Nanobody mutations at the surface of an MqsR family toxin

Target, a type II toxin-antitoxin system MqsR family toxin from Bacillales: MPRIAEPREIIDFLTAVKHVAARPGGFDLIPRKETLNVLAEHGWGRSFPRTVVRSLTIRNYSHTDADRDRPGEIWVFGTRIQSVSFYIKLKLDRVDGRHMVRCLSFHPEREGMEPLRFPYQVP

Starting binder, a nanobody (VHH): QVQLVESGGGLVQAGGSLRLSCVVSGSTPGIGNAGWYRQAPGKQRELVAAIDEDGVTYYVDSVKGRFTISKDNAKKTVYLQMNSLKPEDTADYFCNLVIFGPGLEKVWGQGTQVTVSS

Predicted starting complex, target first:
């Protein structure tokens, strides 16, 4: 079951993500088929998800999952891009003593997926 | 090494205003992310307002439109302006910082009491 993180935890996570993603080699877009297809479909470069991630706020937060295979957690966000709801999965990973942001998913929301929530979106 | 000192609390009538200050002392590259929490007797400490490095703010629903968090990096100070105070705002108010340097450092203040009389 996914958990809903406390607001301060999300704010701190996003700031850490933005610090790490600003460094050379700090942002790793995982080349999943769905992610690469949507980038090609829109003519977006592979740096576009990094730009979107850097603009996320607590209002975009959906939920947090345990990573079943490795230590750490997977943080799920949503945002609308050109009127389409995008599903974004982020992990702040640690490799050789340095942090790296892994963007595990960046693609439109689809039926059958864990639904996006938005517990801290302002009405 | 880094210490937080809250001030500005006190007794105020409902409808009144207070401005809390949280002064950061010690060696630090900056304020980082900050928040104000409150704790009423017999209740758990709860977040009231937060501000990140970029100035983006968050407020819990019960204080939206009444409270404003801000910071002054030059003075190493975080503020909470509290307007239209209600008796249910009565609590001990605590400042918290997260400093983003080589590591992550979390620091708490000792608190300042706010009492709102009807």
């Amino acid at each position: 079951m996914p958990r809903i993180a406390e607001p301060r935890e999300i704010i701190d996570f996003l700031t850490a993500v933005k610090h790490v993603a600003a460094r050379p080699g700090g942002f790793d877009l995982i080349p999943r088929k769905e992610t690469l297809n949507v980038l090609a479909e829109h003519g977006w470069g592979r740096s576009f998800p990094r730009t979107v991630v850097r603009s996320l706020t607590i209002r975009n937060y959906s939920h947090t999952d345990a990573d079943r295979d490795r230590p750490g957690e997977i943080w799920v966000f949503g945002t609308r891009i050109q009127s389409v709801s995008f599903y974004i999965k982020l992990k702040l990973d640690r490799v050789d003593g340095r942090h790296m942001v892994r963007c595990l998913s960046f693609h439109p929301e689809r039926e059958g997926m864990e639904p996006l929530r938005f517990p801290y979106q302002v009405p | 090494q880094v210490q937080l000192v809250e001030s500005g609390g006190g007794l105020v009538q409902a409808g009144g205003s207070l401005r809390l200050s949280c002064v950061v002392s010690g060696s630090t590259p900056g304020i980082g992310n900050a928040g104000w929490y409150r704790q009423a007797p017999g209740k758990q400490r709860e977040l009231v307002a937060a501000i990140d490095e970029d100035g983006v703010t968050y407020y819990v629903d019960s204080v939206k439109g009444r409270f404003t968090i801000s910071k002054d990096n030059a003075k190493k100070t975080v503020y909470l302006q509290m307007n239209s105070l209600k008796p249910e705002d009565t609590a001990d108010y605590f400042c918290n910082l997260v400093i983003f340097g080589p590591g992550l450092e979390k620091v708490w203040g000792q608190g300042t009491q706010v009492t709102v009389s009807s």

The site centres on a target helix carrying P7, R8, I11, D12, T15, A16 and H19, with strand residues L92, R94 and H99 nearby. The nanobody meets it with its three binding loops, CDR1, CDR2 and CDR3. Numbering is sequential along each chain. Mutated residues always belong to the binder, and their contact partners to the target. All structures are modelled, so every effect on binding is a prediction rather than a measurement.

(1) N96T alters a CDR3 asparagine that hydrogen-bonds to target R8. Predicted binding is reduced relative to the starting design, which remains the running best. The variant has no reliable pose; the shorter threonine may fail to reach the arginine.

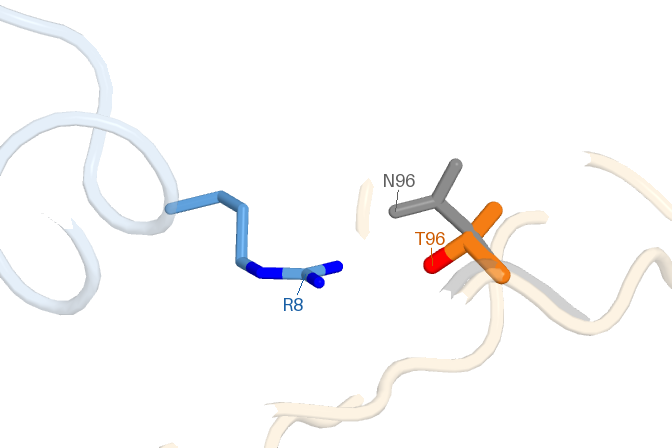
N96T near target R8, overlaid on the earlier pose, with the old side chain gray, the new one orange and target residues blue. In every panel, a dashed line is a polar contact in that particular model; a bond that most other predictions lack is treated as absent in the text.

(2) L104I changes a CDR3 leucine with no consistent target contact. Predicted binding is improved, and the mutation is carried forward. I104 rests against target H99, suggesting that its different branching fits this strand surface better.

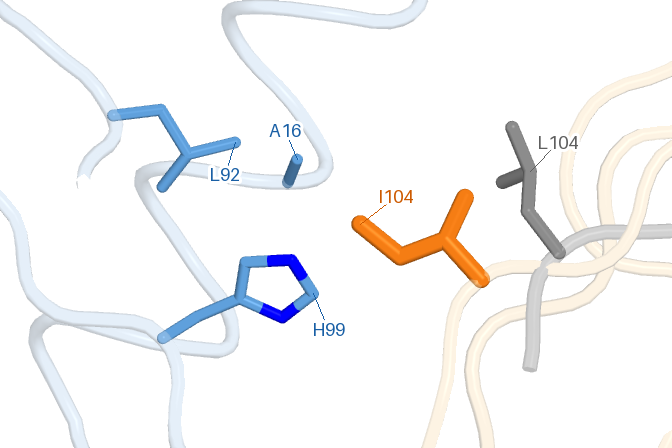
L104I with target A16, L92 and H99.

(3) G35R, L97E and F100Y come together. G35 in CDR1 and L97 in CDR3 graze target R8, while F100 in CDR3 covers T15, A16 and H19. The predicted loss is large, and no dependable pose emerges. Repulsion between the new arginine and R8 is plausible, but no mutation is isolated.

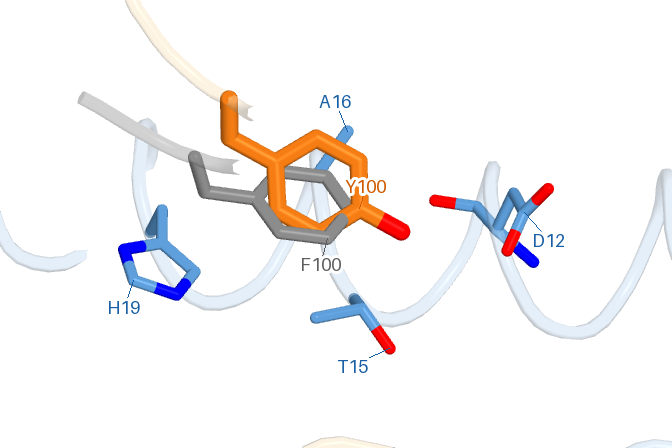
F100Y overlaid on the earlier pose, with target D12, T15, A16 and H19.

(4) K106H replaces a CDR3 lysine that makes no persistent contact. Predicted binding is greatly reduced, and the binder's placement becomes uncertain. The contacts do not explain this.

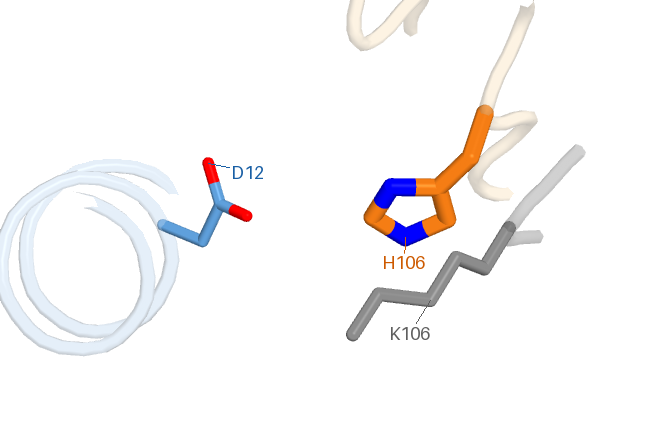
K106H with target D12.

(5) N33T changes a CDR1 asparagine that hydrogen-bonds to target D12 and T15, lies against T15 and bonds to R8 through its backbone. A large predicted loss follows, with no reliable pose. In this background, threonine may be unable to sustain that polar network.

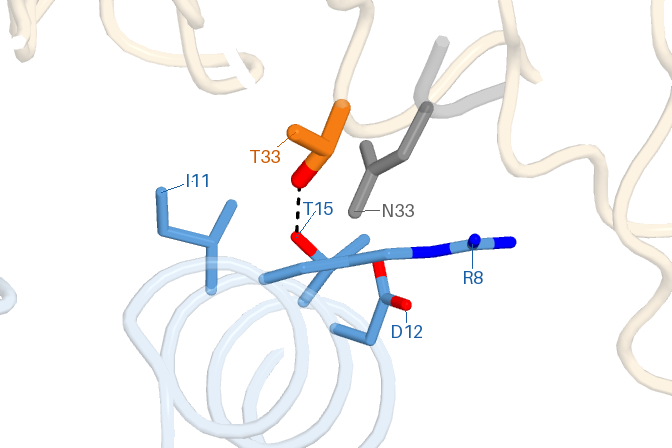
N33T with target R8, I11, D12 and T15.

(6) N33E, V98T and P102T alter the same asparagine and two CDR3 residues: V98, which sits against target D12, and P102, which brushes R23. Predicted binding is sharply reduced, and the complex is poorly defined. Glutamate beside the acidic D12 could be responsible, though either threonine may contribute.

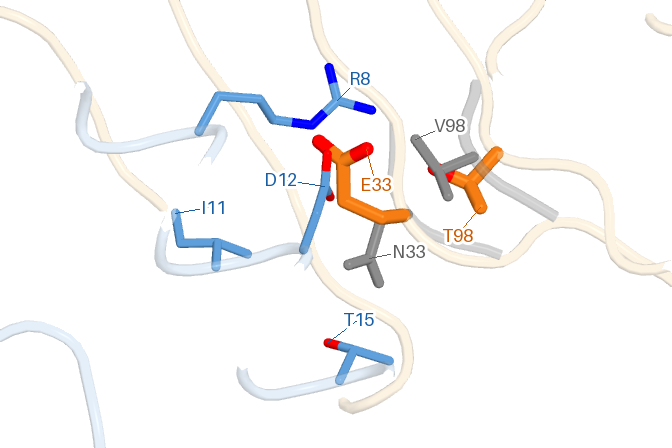
N33E and V98T overlaid on the earlier pose, with target R8, I11, D12 and T15.

(7) A34H, E53V and N96D span all three loops. A34 grazes target R8, E53 contacts T15 and hydrogen-bonds to H19, and N96 hydrogen-bonds to R8. The result is a predicted gain and a new running best. D96 forms a salt bridge with R8, H34 still only grazes it, and V53 keeps T15 but releases H19. Binder I31 and F100 gain contacts along the helix, while G101 loses a backbone bond to target R23. The new charge pair is a likely contributor, although it is not tested alone.

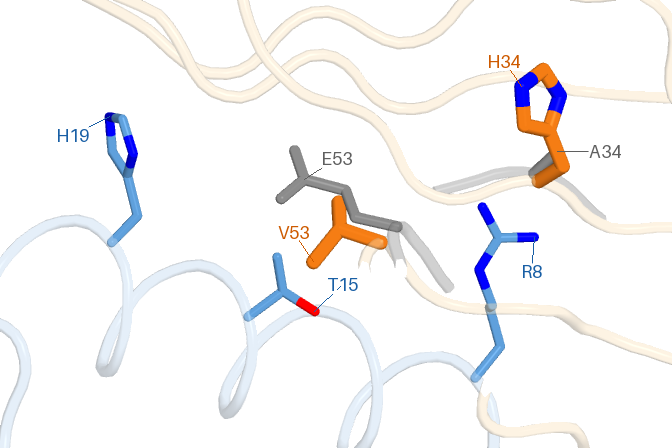
E53V and A34H with target R8, T15 and H19.

(8) F100L removes a ring spanning target D12, T15, A16 and H19, at a position whose backbone also bonds to H19. Predicted binding is reduced. Leucine retains only T15 and A16, so in this setting it probably covers too little of the helix.

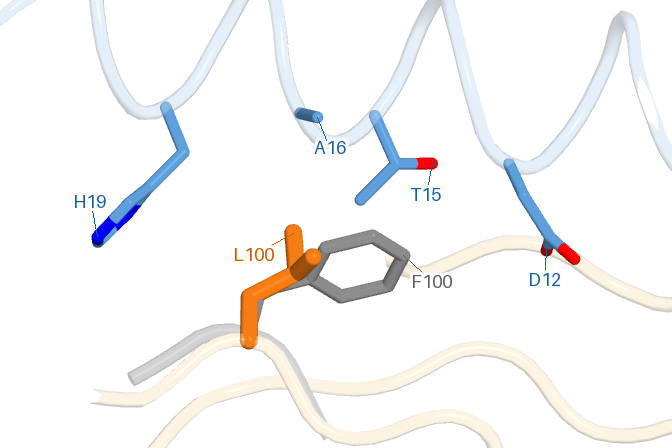
F100L with target D12, T15, A16 and H19.

(9) G32L, D52T and P102E accompany F100L. Binder G32 has no stable contact, D52 skims target I11 and T15, P102 skims R94 and H99, and F100 lies along the helix. Predicted binding is improved, and all four mutations are kept. L32 now covers T15 and A16, L100 meets A16 and H99, and T52 remains peripheral. The backbones of binder G101 and E102 bond to H99, and I104 gains D12 and A16, although binder I31, N33 and Y37 lose contacts. L32 may take over the helix as CDR3 engages the strands, making the smaller residue at 100 acceptable.

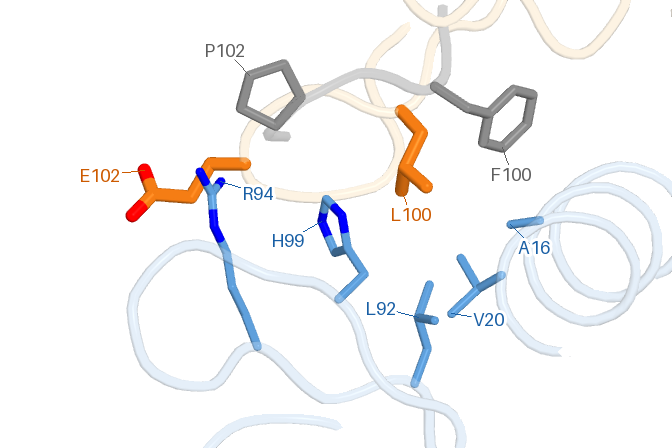
F100L and P102E with target A16, V20, L92, R94 and H99, the old binder overlaid on the new pose.

(10) K106H now replaces a lysine lying near the similarly charged target R8. The outcome is a predicted loss. H106 contacts R8 and hydrogen-bonds to D12, and binder Y37 regains a bond to R8. These apparently favorable changes leave the loss unexplained.

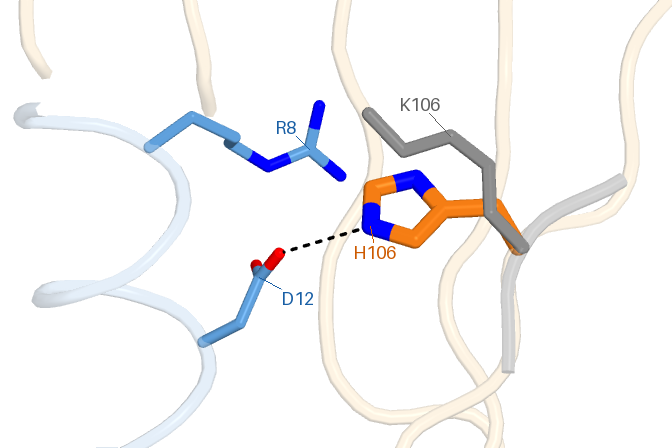
K106H with target R8 and D12.

(11) G35P substitutes the glycine that lightly touches target R8. Predicted binding is greatly reduced, with no trustworthy pose. Proline restricts the backbone and removes its amide hydrogen, which may distort the base of CDR1.

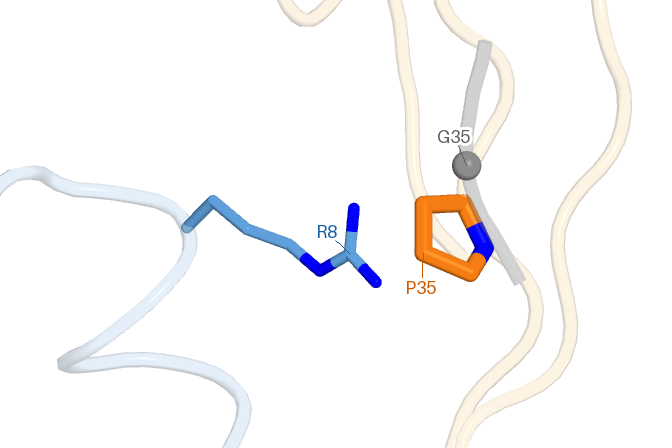
G35P with target R8.

(12) Y58E replaces a CDR2 tyrosine resting on target P7 and I11. Predicted binding is reduced. Glutamate keeps only I11, and its charge probably suits this nonpolar patch less well than an aromatic ring.

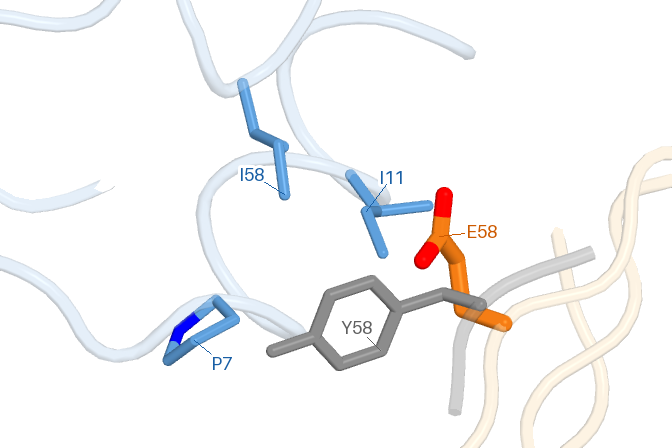
Binder Y58E with target P7, I11 and I58.

(13) Y58N, D96Q and K106R change that tyrosine, the aspartate paired with target R8 and the lysine near R8. The predicted loss is large. R106 forms a salt bridge with D12, but N58 and Q96 hold no lasting contacts, binder N33 releases T15, and framework L47 leaves R8. The new charge pair apparently cannot offset these losses.

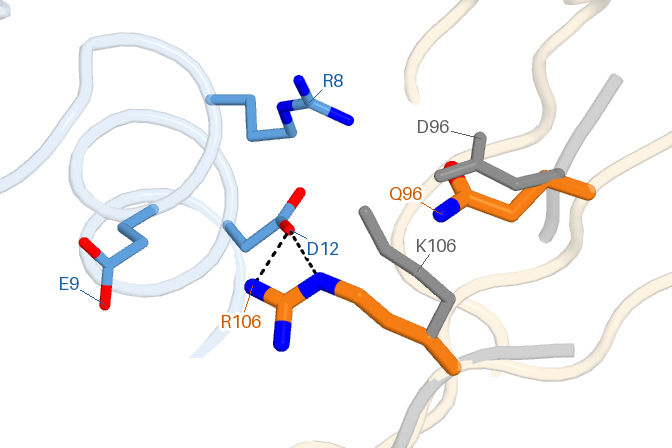
K106R and D96Q with target R8, E9 and D12.

(14) G35T, D54Q, D96E and E102N are combined. Beforehand, G35 grazes target R8, D54 hydrogen-bonds to H19, D96 pairs with R8, and the E102 backbone bonds to H99. Predicted binding is strongly reduced. Yet E96 keeps the salt bridge, and T35, Q54 and N102 hydrogen-bond to R8, the T15 backbone and R94, respectively. Among other shifts, binder L32 and N33 lose interactions with T15, and L47 with R8. Bulkier side chains may disturb the fit, but the contacts identify no single cause.

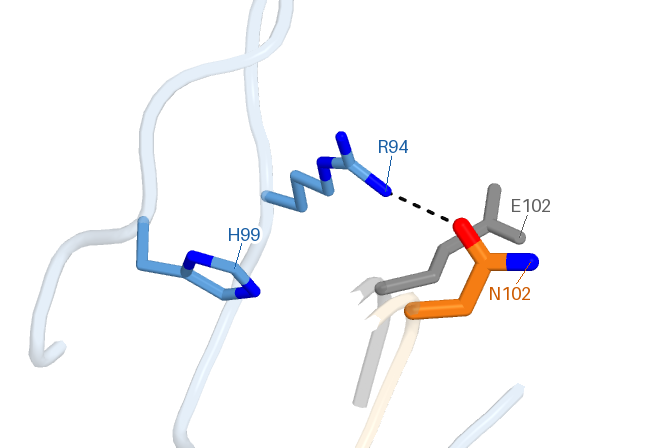
E102N with target R94 and H99.

(15) G101N alters a CDR3 glycine whose backbone bonds to target R94 and H99. Predicted binding is essentially unchanged, and glycine stays. N101 preserves the H99 bond, perhaps because a backbone interaction depends little on this side chain.

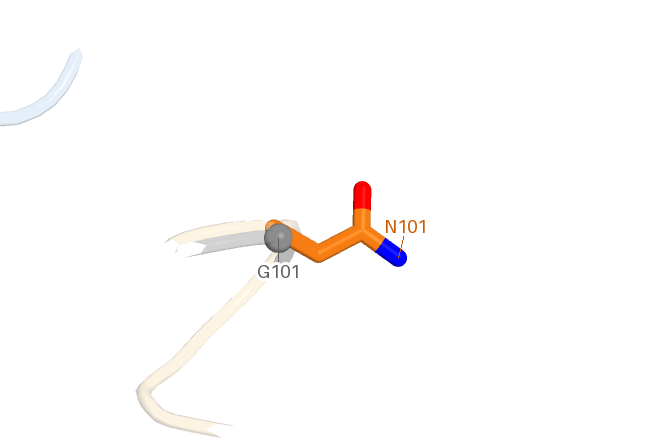
G101N, with no target residue close enough to draw.

(16) G35W, V53T, V98R and L100S change the glycine beside target R8 and three nonpolar contacts: V53 with H19, V98 with D12, and L100 with A16 and H99. A large predicted loss results, without a reliable pose. Crowding at 35 and lost hydrophobic packing are both possible causes.

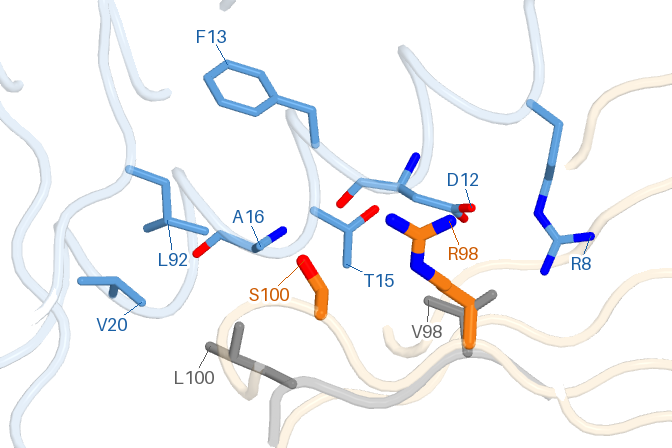
L100S and V98R overlaid on the earlier pose, with target residues including D12, A16 and L92.

(17) L32W enlarges the CDR1 leucine lying on target T15 and A16. There is no clear predicted gain or loss, so leucine is retained. Tryptophan keeps both contacts and adds H19, suggesting room for bulk but little benefit from it.

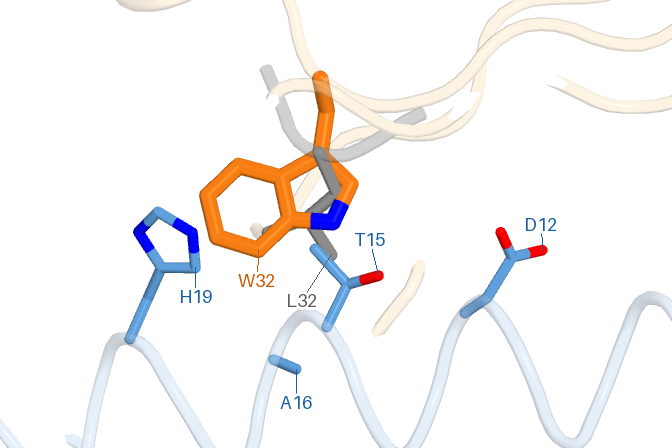
L32W with target D12, T15, A16 and H19.

(18) N33T replaces the asparagine that still hydrogen-bonds to target D12 and T15 and rests on T15. Predicted binding is improved, making this the running best. T33 hydrogen-bonds to R8 and D12 and fits against D12 and T15. Framework Y37 settles against R8, while binder I104 leaves A16. The same mutation gives a large predicted loss in design 5, so the intervening mutations probably create a setting that suits threonine.

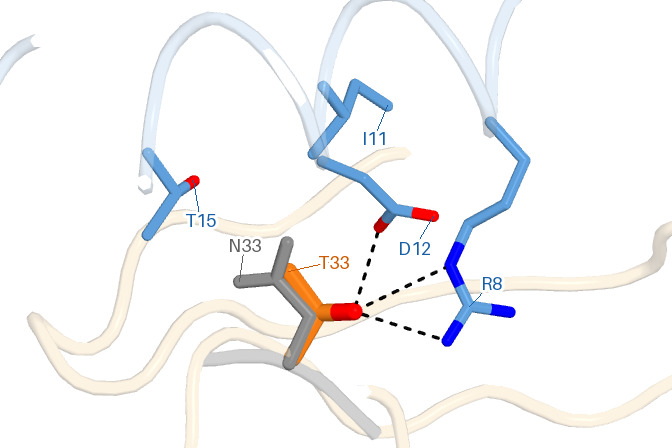
N33T with target R8, I11, D12 and T15.

Design 18 is the best overall, with greatly improved predicted binding over the start and a confidently modelled interface. It carries G32L, N33T, A34H, D52T, E53V, N96D, F100L, P102E and L104I.

Final sequence: QVQLVESGGGLVQAGGSLRLSCVVSGSTPGILTHGWYRQAPGKQRELVAAITVDGVTYYVDSVKGRFTISKDNAKKTVYLQMNSLKPEDTADYFCDLVILGEGIEKVWGQGTQVTVSS

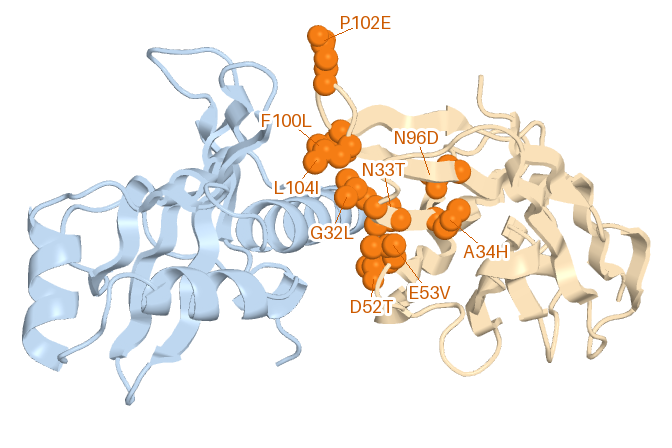
The final complex, with the target pale blue, the binder pale orange and side chains that differ from the start as orange spheres.

The predictions favor a binder that gives the target's charged residues polar partners and surrounds them with nonpolar packing. Aspartate at 96 pairs with target R8, flanked by framework Y37 and L47. A small, neutral hydrogen-bonding residue at 33 serves target D12, with the choice of asparagine or threonine depending on the background. Along the helix, the favored binder has an aromatic at 58 for P7 and I11, leucine or tryptophan at 32 for T15 and A16, and V98 against D12, while its V53 and D54 meet H19. On the strands, binder L100 and I104 cover H99 and L92, the G101 backbone bonds to H99, and E102 forms a salt bridge with R94. Several of these residues arrive in groups, so their individual contributions remain uncertain.

The predictions disfavor proline at 35, glutamate at 58, threonine at 96 and histidine at 106, as well as every tested combination that replaces G35. Extra contacts alone do not ensure a predicted gain, and a mutation disfavored in one background can merit another test once its neighbours change.